Target, cell division protein ZapC from Gammaproteobacteria: MLRPSERWYWTYCPTKDRLLLDISDDAQFCSPFAASQLISQPVQQALSMAEAEMFWAIDDSLQLLALPPTVRLEICLTALSSAFVLPQGHKSWYFQAYSEYSPKAFELVRLHGSNSQYALVVATEGQSSSCLLLGEVDTLAGKTLPRLHLLRLLNNRLLPLQQGAQYRQSA

Starting binder, a nanobody (VHH) of 112 residues: EVQLVESGGGLVQAGGSLRLSCVASGIDIKGNELAWYRQPPGNERDWVATILIYLTSYADSVKGRFTVSRDNAKNTLYLQMNSLEPEDTATYYCWDHDDDIWGQGTLVTVSS

Predicted structure:
Amino acid sequence: MLRPSERWYWTYCPTKDRLLLDISDDAQFCSPFAASQLISQPVQQALSMAEAEMFWAIDDSLQLLALPPTVRLEICLTALSSAFVLPQGHKSWYFQAYSEYSPKAFELVRLHGSNSQYALVVATEGQSSSCLLLGEVDTLAGKTLPRLHLLRLLNNRLLPLQQGAQYRQSA
Amino acid sequence: EVQLVESGGGLVQAGGSLRLSCVASGIDIKGNELAWYRQPPGNERDWVATILIYLTSYADSVKGRFTVSRDNAKNTLYLQMNSLEPEDTATYYCWDHDDDIWGQGTLVTVSS
Repeated sequence: MLRPSERWYWTYCPTKDRLLLDISDDAQFCSPFAASQLISQPVQQALSMAEAEMFWAIDDSLQLLALPPTVRLEICLTALSSAFVLPQGHKSWYFQAYSEYSPKAFELVRLHGSNSQYALVVATEGQSSSCLLLGEVDTLAGKTLPRLHLLRLLNNRLLPLQQGAQYRQSA
Repeated sequence: EVQLVESGGGLVQAGGSLRLSCVASGIDIKGNELAWYRQPPGNERDWVATILIYLTSYADSVKGRFTVSRDNAKNTLYLQMNSLEPEDTATYYCWDHDDDIWGQGTLVTVSS
């Protein structure tokens, strides 16, 4: 798998209207985020040491899923790109409620809409977390969300990977 | 029923361009890991390019000249080939890694 490097650059591309990561000569990452969704529009901003540390922490968590190296790379880069995204309102009514717990950043969790799916916690803020879907999920609102969709959820919608929380029925 | 069908191959002069298409039927390729491979005459298949949802990667021999893309609405994978060289002469195959399905191939011949 490619290793994060200071020679990787974040660049907003006006032609594509997308945040890109210019990875050396081996790969290109084109995020789903347009200018209207971004806090700022970087111009050749080198990958930071903090971003490299985040990359490896996420990859460590992903080892539990036995994913191909290219898939792990894409998840890591998508998670890193989420730091450039403007704050979003939460969508907690999409998923079943459980007992509250405090997830750690970069933890894998489970979500239950109409089906069950894994997600990666990319950031935590008080009683909510930003999560990256690791597969397609049918929400309780009748909407289907694709793999690698970013959303914000109250923490009582998240389940730890290894232990089930007590279900909390929605009002 | 389930198949991948490549098209767009042909004869082109060095320096020219071609766009290959790979149309999937019987399966949905949305979100799948898809790839292009090529087999030069008398040789083994060589990897050319891979595309995921947001990530693309290329073999050293084609970087800067070839671009892989997909159109999920048309269930189609593309390979744009620019600045073609005689060594690009090969049969080009598309591969759906998730379903382990190969196309039949399309021949590209680059003349000097």

The site on ZapC combines a strand (A27 to C30), a helical face (T70, V71, L73, E74, L77, T78) and a neighbouring patch at R147 and L148. The starting binder meets it mainly through CDR2, residues 52 to 57, with CDR1 and framework K63 at the edges. Numbering is sequential along each chain and follows no antibody scheme. All structures and binding effects here are computational inferences, not observations.

## Mutant 1: G31D

Predicted binding affinity following G31D turns out higher than for the starting design. This CDR1 position only grazes target R147, both as glycine and as aspartate, so no new contact explains the gain. A negative charge near the arginine may help, as may a less flexible loop. G31D is carried forward.

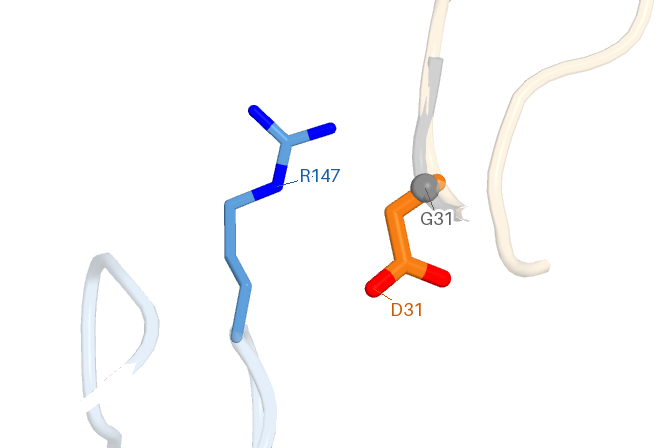
G31D beside target R147, with the old side chain gray, the new one orange and target residues blue. The close-ups each come from a single predicted structure, whose polar contacts are dashed; only those that persist from model to model count as bonds in the text.

## Mutant 2: Y54F

Binding-wise, the Y54F variant is predicted to be severely impaired. Binder Y54 lies against target F29, P32, T78 and L148, and its backbone hydrogen-bonds to target C30 and E74. Phenylalanine keeps all of this, so the contacts do not explain the drop. The only chemical difference is the hydroxyl, which seems to matter despite having no identified partner. Y54 stays.

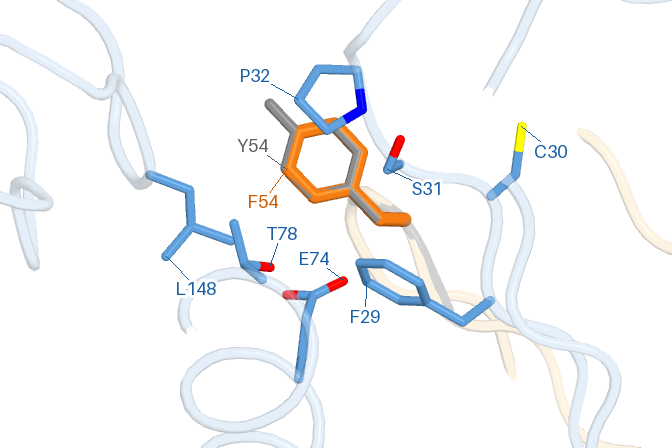
Y54F among target F29, C30, S31, P32, E74, T78 and L148.

## Mutant 3: D31E and Y54N

With D31E and Y54N, the binder is expected to bind the target far less readily. No reliable pose emerges, so there are no new contacts to read. Glutamate lengthens a side chain that only brushed target R147, while asparagine removes the ring that rested on target F29, P32, T78 and L148. Losing the ring is a plausible cause, but the changes are not separated. Neither is kept.

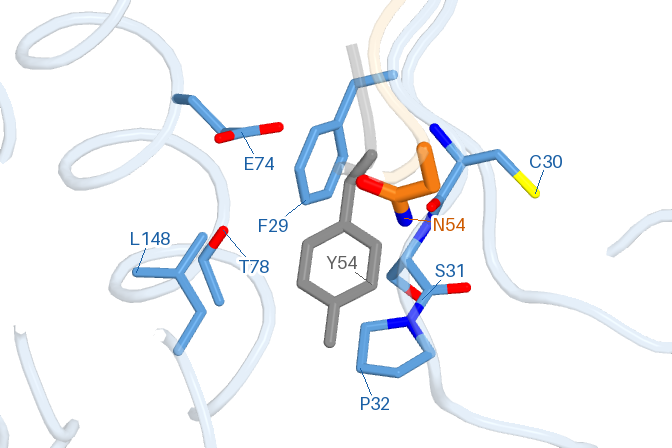
Y54N laid onto the earlier pose, with target F29, C30, S31, P32, E74, T78 and L148.

## Mutant 4: D31E and L52K

The D31E, L52K variant is predicted to bind much less tightly than the running best, and it cannot be placed with confidence. Binder L52 covers target T70, V71 and E74. Lysine might in principle pair with E74, but it also brings a charge onto a largely nonpolar contact. D31E appears in both this mutant and the previous one and may share the blame. Both changes are dropped.

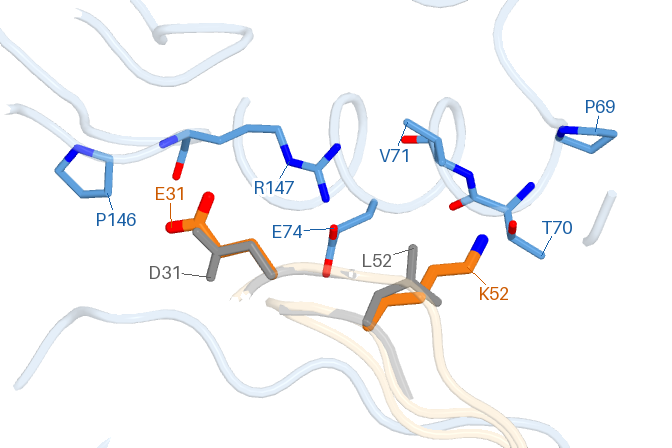
L52K and D31E laid onto the earlier pose, with target P69, T70, V71, E74, P146 and R147.

## Mutant 5: I53L

I53L makes the binder bind far worse in the model, leaving no dependable pose. Binder I53 sits against target R147 and L148 and makes a backbone hydrogen bond to target E74. Leucine is just as large and similarly hydrophobic, but branches one carbon farther out. That could alter the loop's preferred shape in this background, although the contacts give no clear reason. The running best keeps I53.

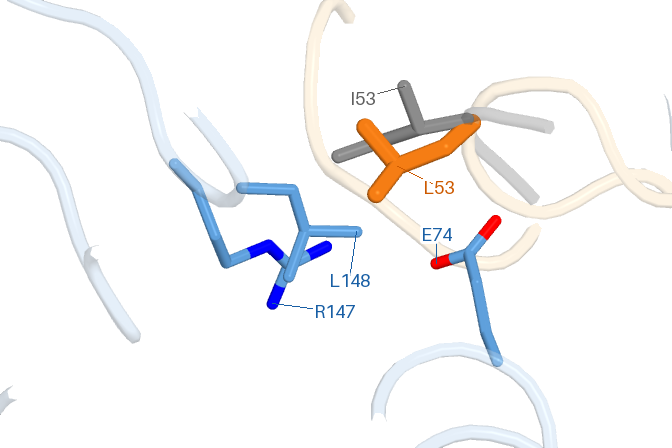
I53L laid onto the earlier pose, beside target E74, R147 and L148.

## Mutant 6: I53Y

When I53Y is applied, predicted contact with the target weakens sharply, and the pose is again uncertain. A long aromatic side chain may fit poorly where isoleucine met target R147 and L148. Bulk cannot be the whole story at this position, however, since leucine fared badly too. The change is discarded.

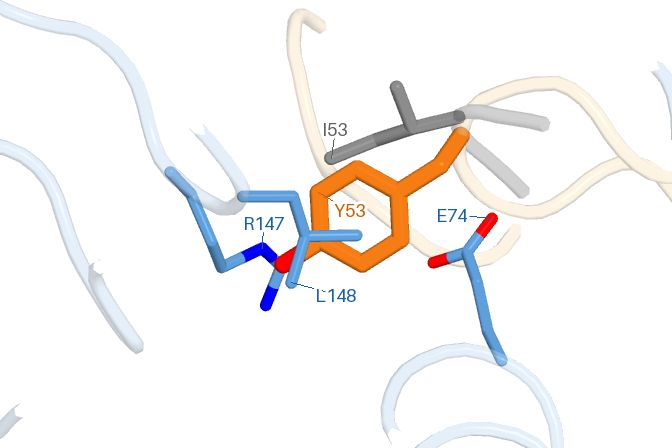
I53Y laid onto the earlier pose, beside target E74, R147 and L148.

## Mutant 7: E33T and I53Q

Computed affinity following E33T and I53Q is about unchanged. Binder Q53 keeps the backbone bond to target E74 and still lies against target R147, adding hydrogen bonds to that arginine and its backbone but leaving target L148. Binder T33 has no steady contact, whereas E33 hydrogen-bonded to target T70.

Elsewhere, binder K30 loses its salt bridge to target E136, binder Y54 leaves target T78, and binder L55 loses its backbone bond to target E74. Gains and losses may cancel. Position 53 can evidently be polar in this pairing, but the running best stands.

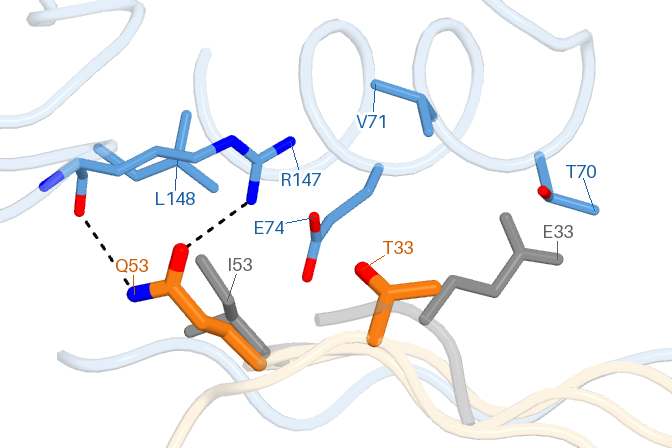
I53Q and E33T with target T70, V71, E74, R147 and L148.

## Mutant 8: L55D

In binding terms, the L55D variant is modelled as badly impaired, with no trustworthy pose. Binder L55 nestles against target F29, L73 and E74, between strand and helix. Aspartate is shorter, costly to remove from water, and carries the same charge as E74, any of which could disfavor it here. L55 stays.

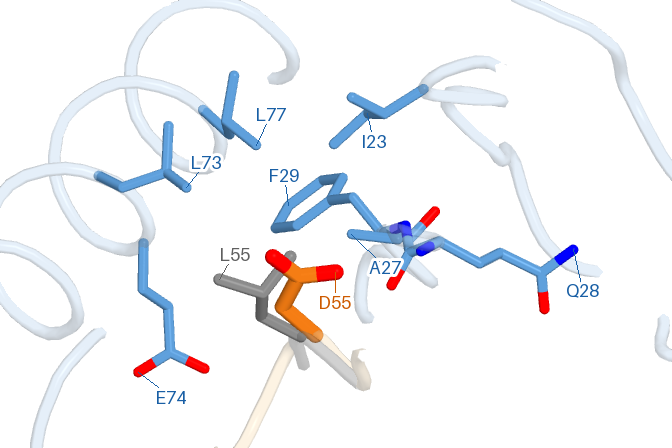
L55D laid onto the earlier pose, with target I23, A27, Q28, F29, L73, E74 and L77.

## Mutant 9: L55S and S57N

Carrying L55S and S57N, the binder is predicted to engage the target much less readily, and no convincing pose is found. Serine would leave much of leucine's space against target F29 and L73 empty. Asparagine enlarges binder S57, which touched target A27. The loss of hydrophobic bulk at 55 is a likely contributor, though the effect of S57N alone is unknown. Neither is kept.

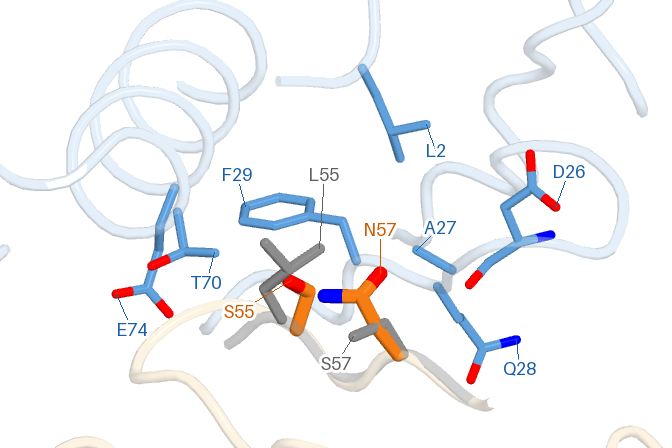
L55S and S57N laid onto the earlier pose, with target L2, D26, A27, Q28, F29, T70 and E74.

## Mutant 10: Y54M and L55F

The Y54M, L55F variant is expected to bind far less tightly than the running best, and its placement is unreliable. Both binder positions, which share target F29 as a partner, remain hydrophobic, but a flexible chain replaces the ring at 54 and a ring replaces leucine at 55. This suggests that hydrophobicity alone is not enough, without showing which change is responsible. Both are dropped.

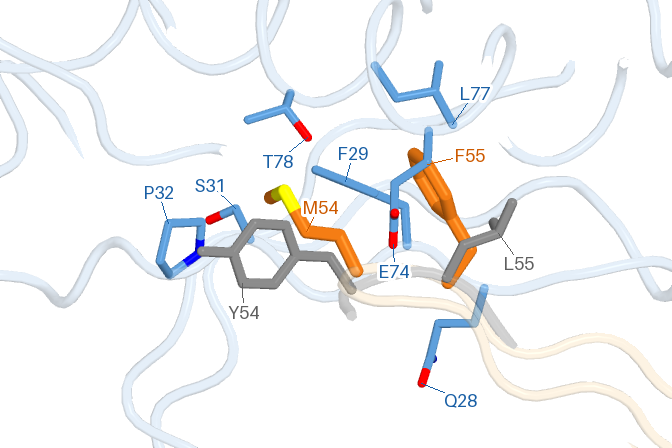
Y54M and L55F laid onto the earlier pose, with target Q28, F29, S31, P32, E74, L77 and T78.

## Mutant 11: L55K

L55K makes predicted binding much worse, again without a credible pose. Lysine offers a charge opposite to target E74, but would bring it into the nonpolar space by target F29 and L73. Since both signs of charge fare poorly, as do the mutants containing serine or phenylalanine, this spot appears to need a hydrophobic side chain of leucine's shape. L55 stays.

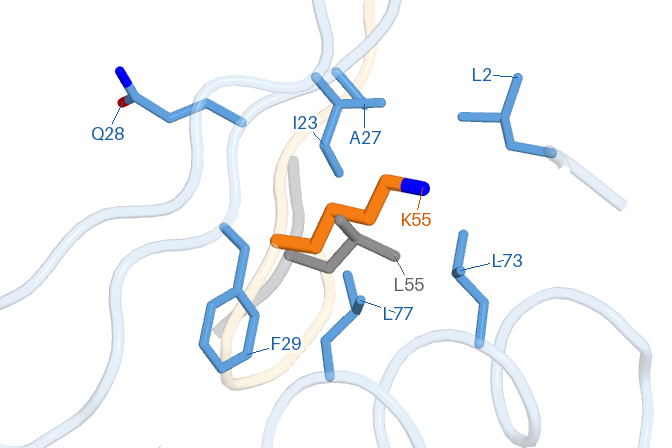
L55K laid onto the earlier pose, with target L2, I23, A27, Q28, F29, L73 and L77.

## Mutant 12: I53L and S57I

When I53L and S57I are applied, contact with the target should strengthen, according to the model. Binder L53 keeps the backbone bond to target E74 but gives up isoleucine's packing with target R147 and L148. Binder I57 rests on target T70, where serine touched target A27. The salt bridge from binder K30 to target E136 disappears.

I53L alone was strongly unfavorable, so S57I makes the difference in this background, perhaps by giving CDR2 another nonpolar hold on the helix. Whether leucine itself contributes is unknown. Both changes are carried forward.

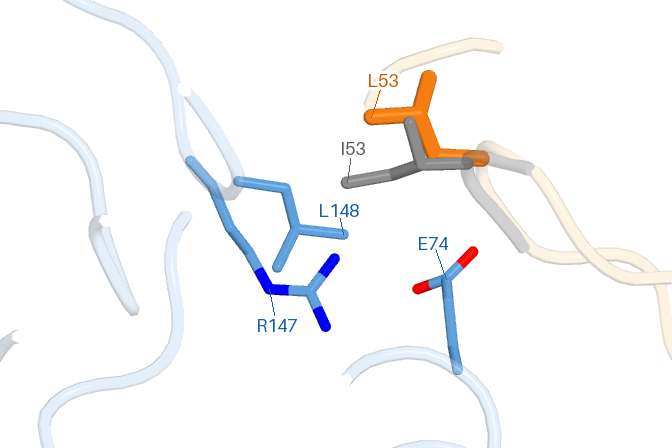
I53L beside target E74, R147 and L148.

## Mutant 13: E33Y

Predicted affinity following E33Y comes out higher. Binder E33 hydrogen-bonded to target T70, whereas tyrosine lies against target V71 and R147 and hydrogen-bonds to target E74. Its ring and hydroxyl seem well matched to this mixed surface, and it removes a negative charge near E74.

Target R147 also gains a backbone hydrogen bond with binder D31, packing from binder L53 and a salt bridge with D98 in CDR3, while binder L52 loses touch with target V71. The benefit probably includes this fuller engagement of the arginine. E33Y joins the running best.

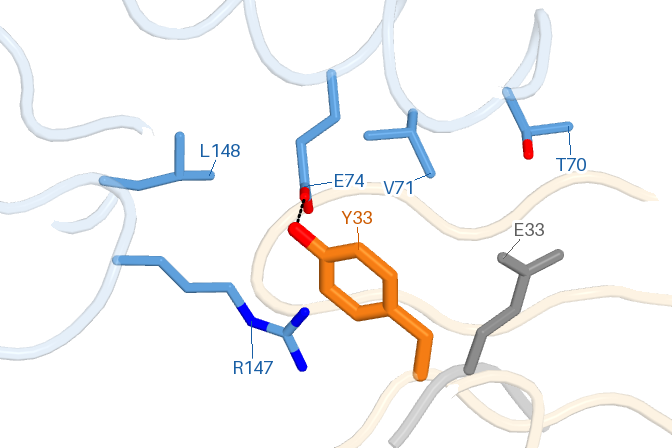
E33Y with target T70, V71, E74, R147 and L148.

## Mutant 14: L53D and I57L

For binding, the L53D, I57L variant is predicted to be impaired. Binder D53 keeps the backbone bond to target E74 and forms a salt bridge with target R147, but it gives up packing on R147 and L148 and sits close to the like charge of E74. Binder L57 extends its contact from target T70 to A27 and L73.

Binder Y33 loses its bond to target E74 and its contact with R147, touching target P68 instead, and binder D31 loses its bond to R147. Binder L52 and Y54 gain packing on target V71 and E74, respectively. Repulsion and the disturbed CDR1 contacts may outweigh these gains, though neither change is isolated. Neither is kept.

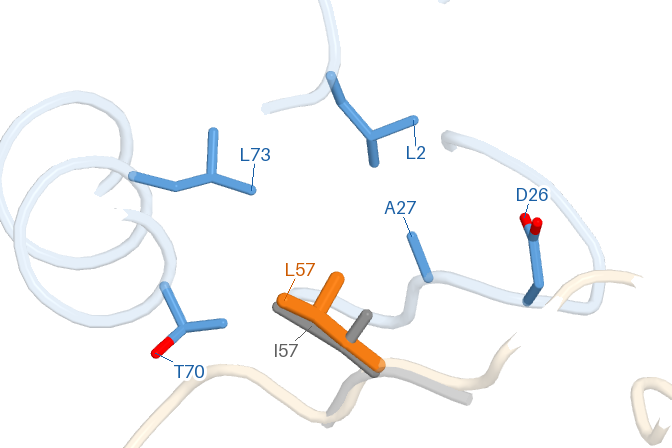
I57L with target L2, D26, A27, T70 and L73.

## Mutant 15: T56E and H97L

With T56E and H97L, the binder is expected to bind the target more readily. Binder position 56 pairs backbone to backbone with target Q28 as either threonine or glutamate. In CDR3, H97 only skimmed target P68, and leucine makes no lasting contact. Binder T50 newly meets target T70. These contacts explain little of the gain, and neither change can be credited alone. Both are kept.

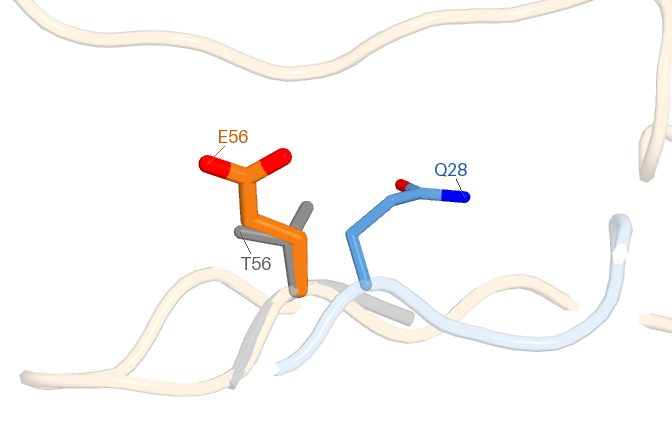
T56E beside target Q28.

## The resulting design

Mutant 15 is the overall best, combining G31D, E33Y, I53L, T56E, S57I and H97L. It has a confidently modelled interface and is predicted to bind far better than the starting design.

Final sequence: EVQLVESGGGLVQAGGSLRLSCVASGIDIKDNYLAWYRQPPGNERDWVATILLYLEIYADSVKGRFTVSRDNAKNTLYLQMNSLEPEDTATYYCWDLDDDIWGQGTLVTVSS

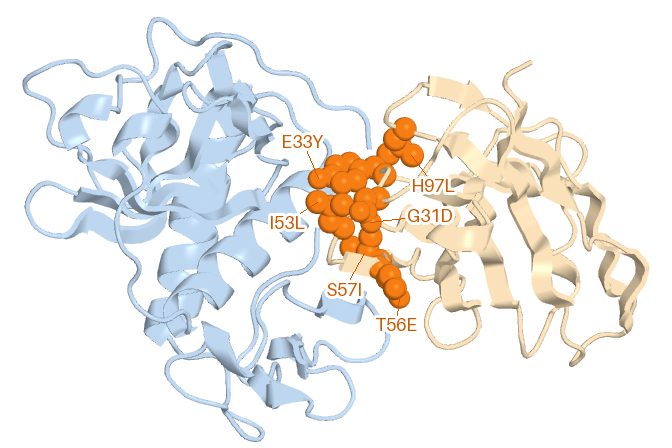
The whole final complex, with the target pale blue, the binder pale orange and side chains that differ from the start as orange spheres.

## What ZapC wants from a binder

The predictions favor a CDR2 that pairs its backbone with the target's strand and adjoining loop, through binder Y54, E56 and Y58 to target C30, Q28 and D26. Binder residues 53 to 55 also direct backbone hydrogen bonds at target E74. Among side chains, they favor tyrosine at 54 against target F29, P32, T78 and L148, leucine at 55 against target F29 and L73, and leucine retained at 52 over target T70 and V71. Isoleucine at 57, resting on target L2, A27 and T70, is favored together with leucine at 53.

Around target R147, the predictions favor aspartate at binder position 31 and tyrosine at 33, with binder D98 supplying a salt bridge. E56 and L97 are supported only as a pair.

The models argue against replacing Y54, even with phenylalanine, and against either charge at 55. Lysine at 52 and aspartate at 53 look unfavorable, though each was tried only alongside another change. Position 53 depends on its neighbours, so even a conservative change there is best judged with the rest of the loop.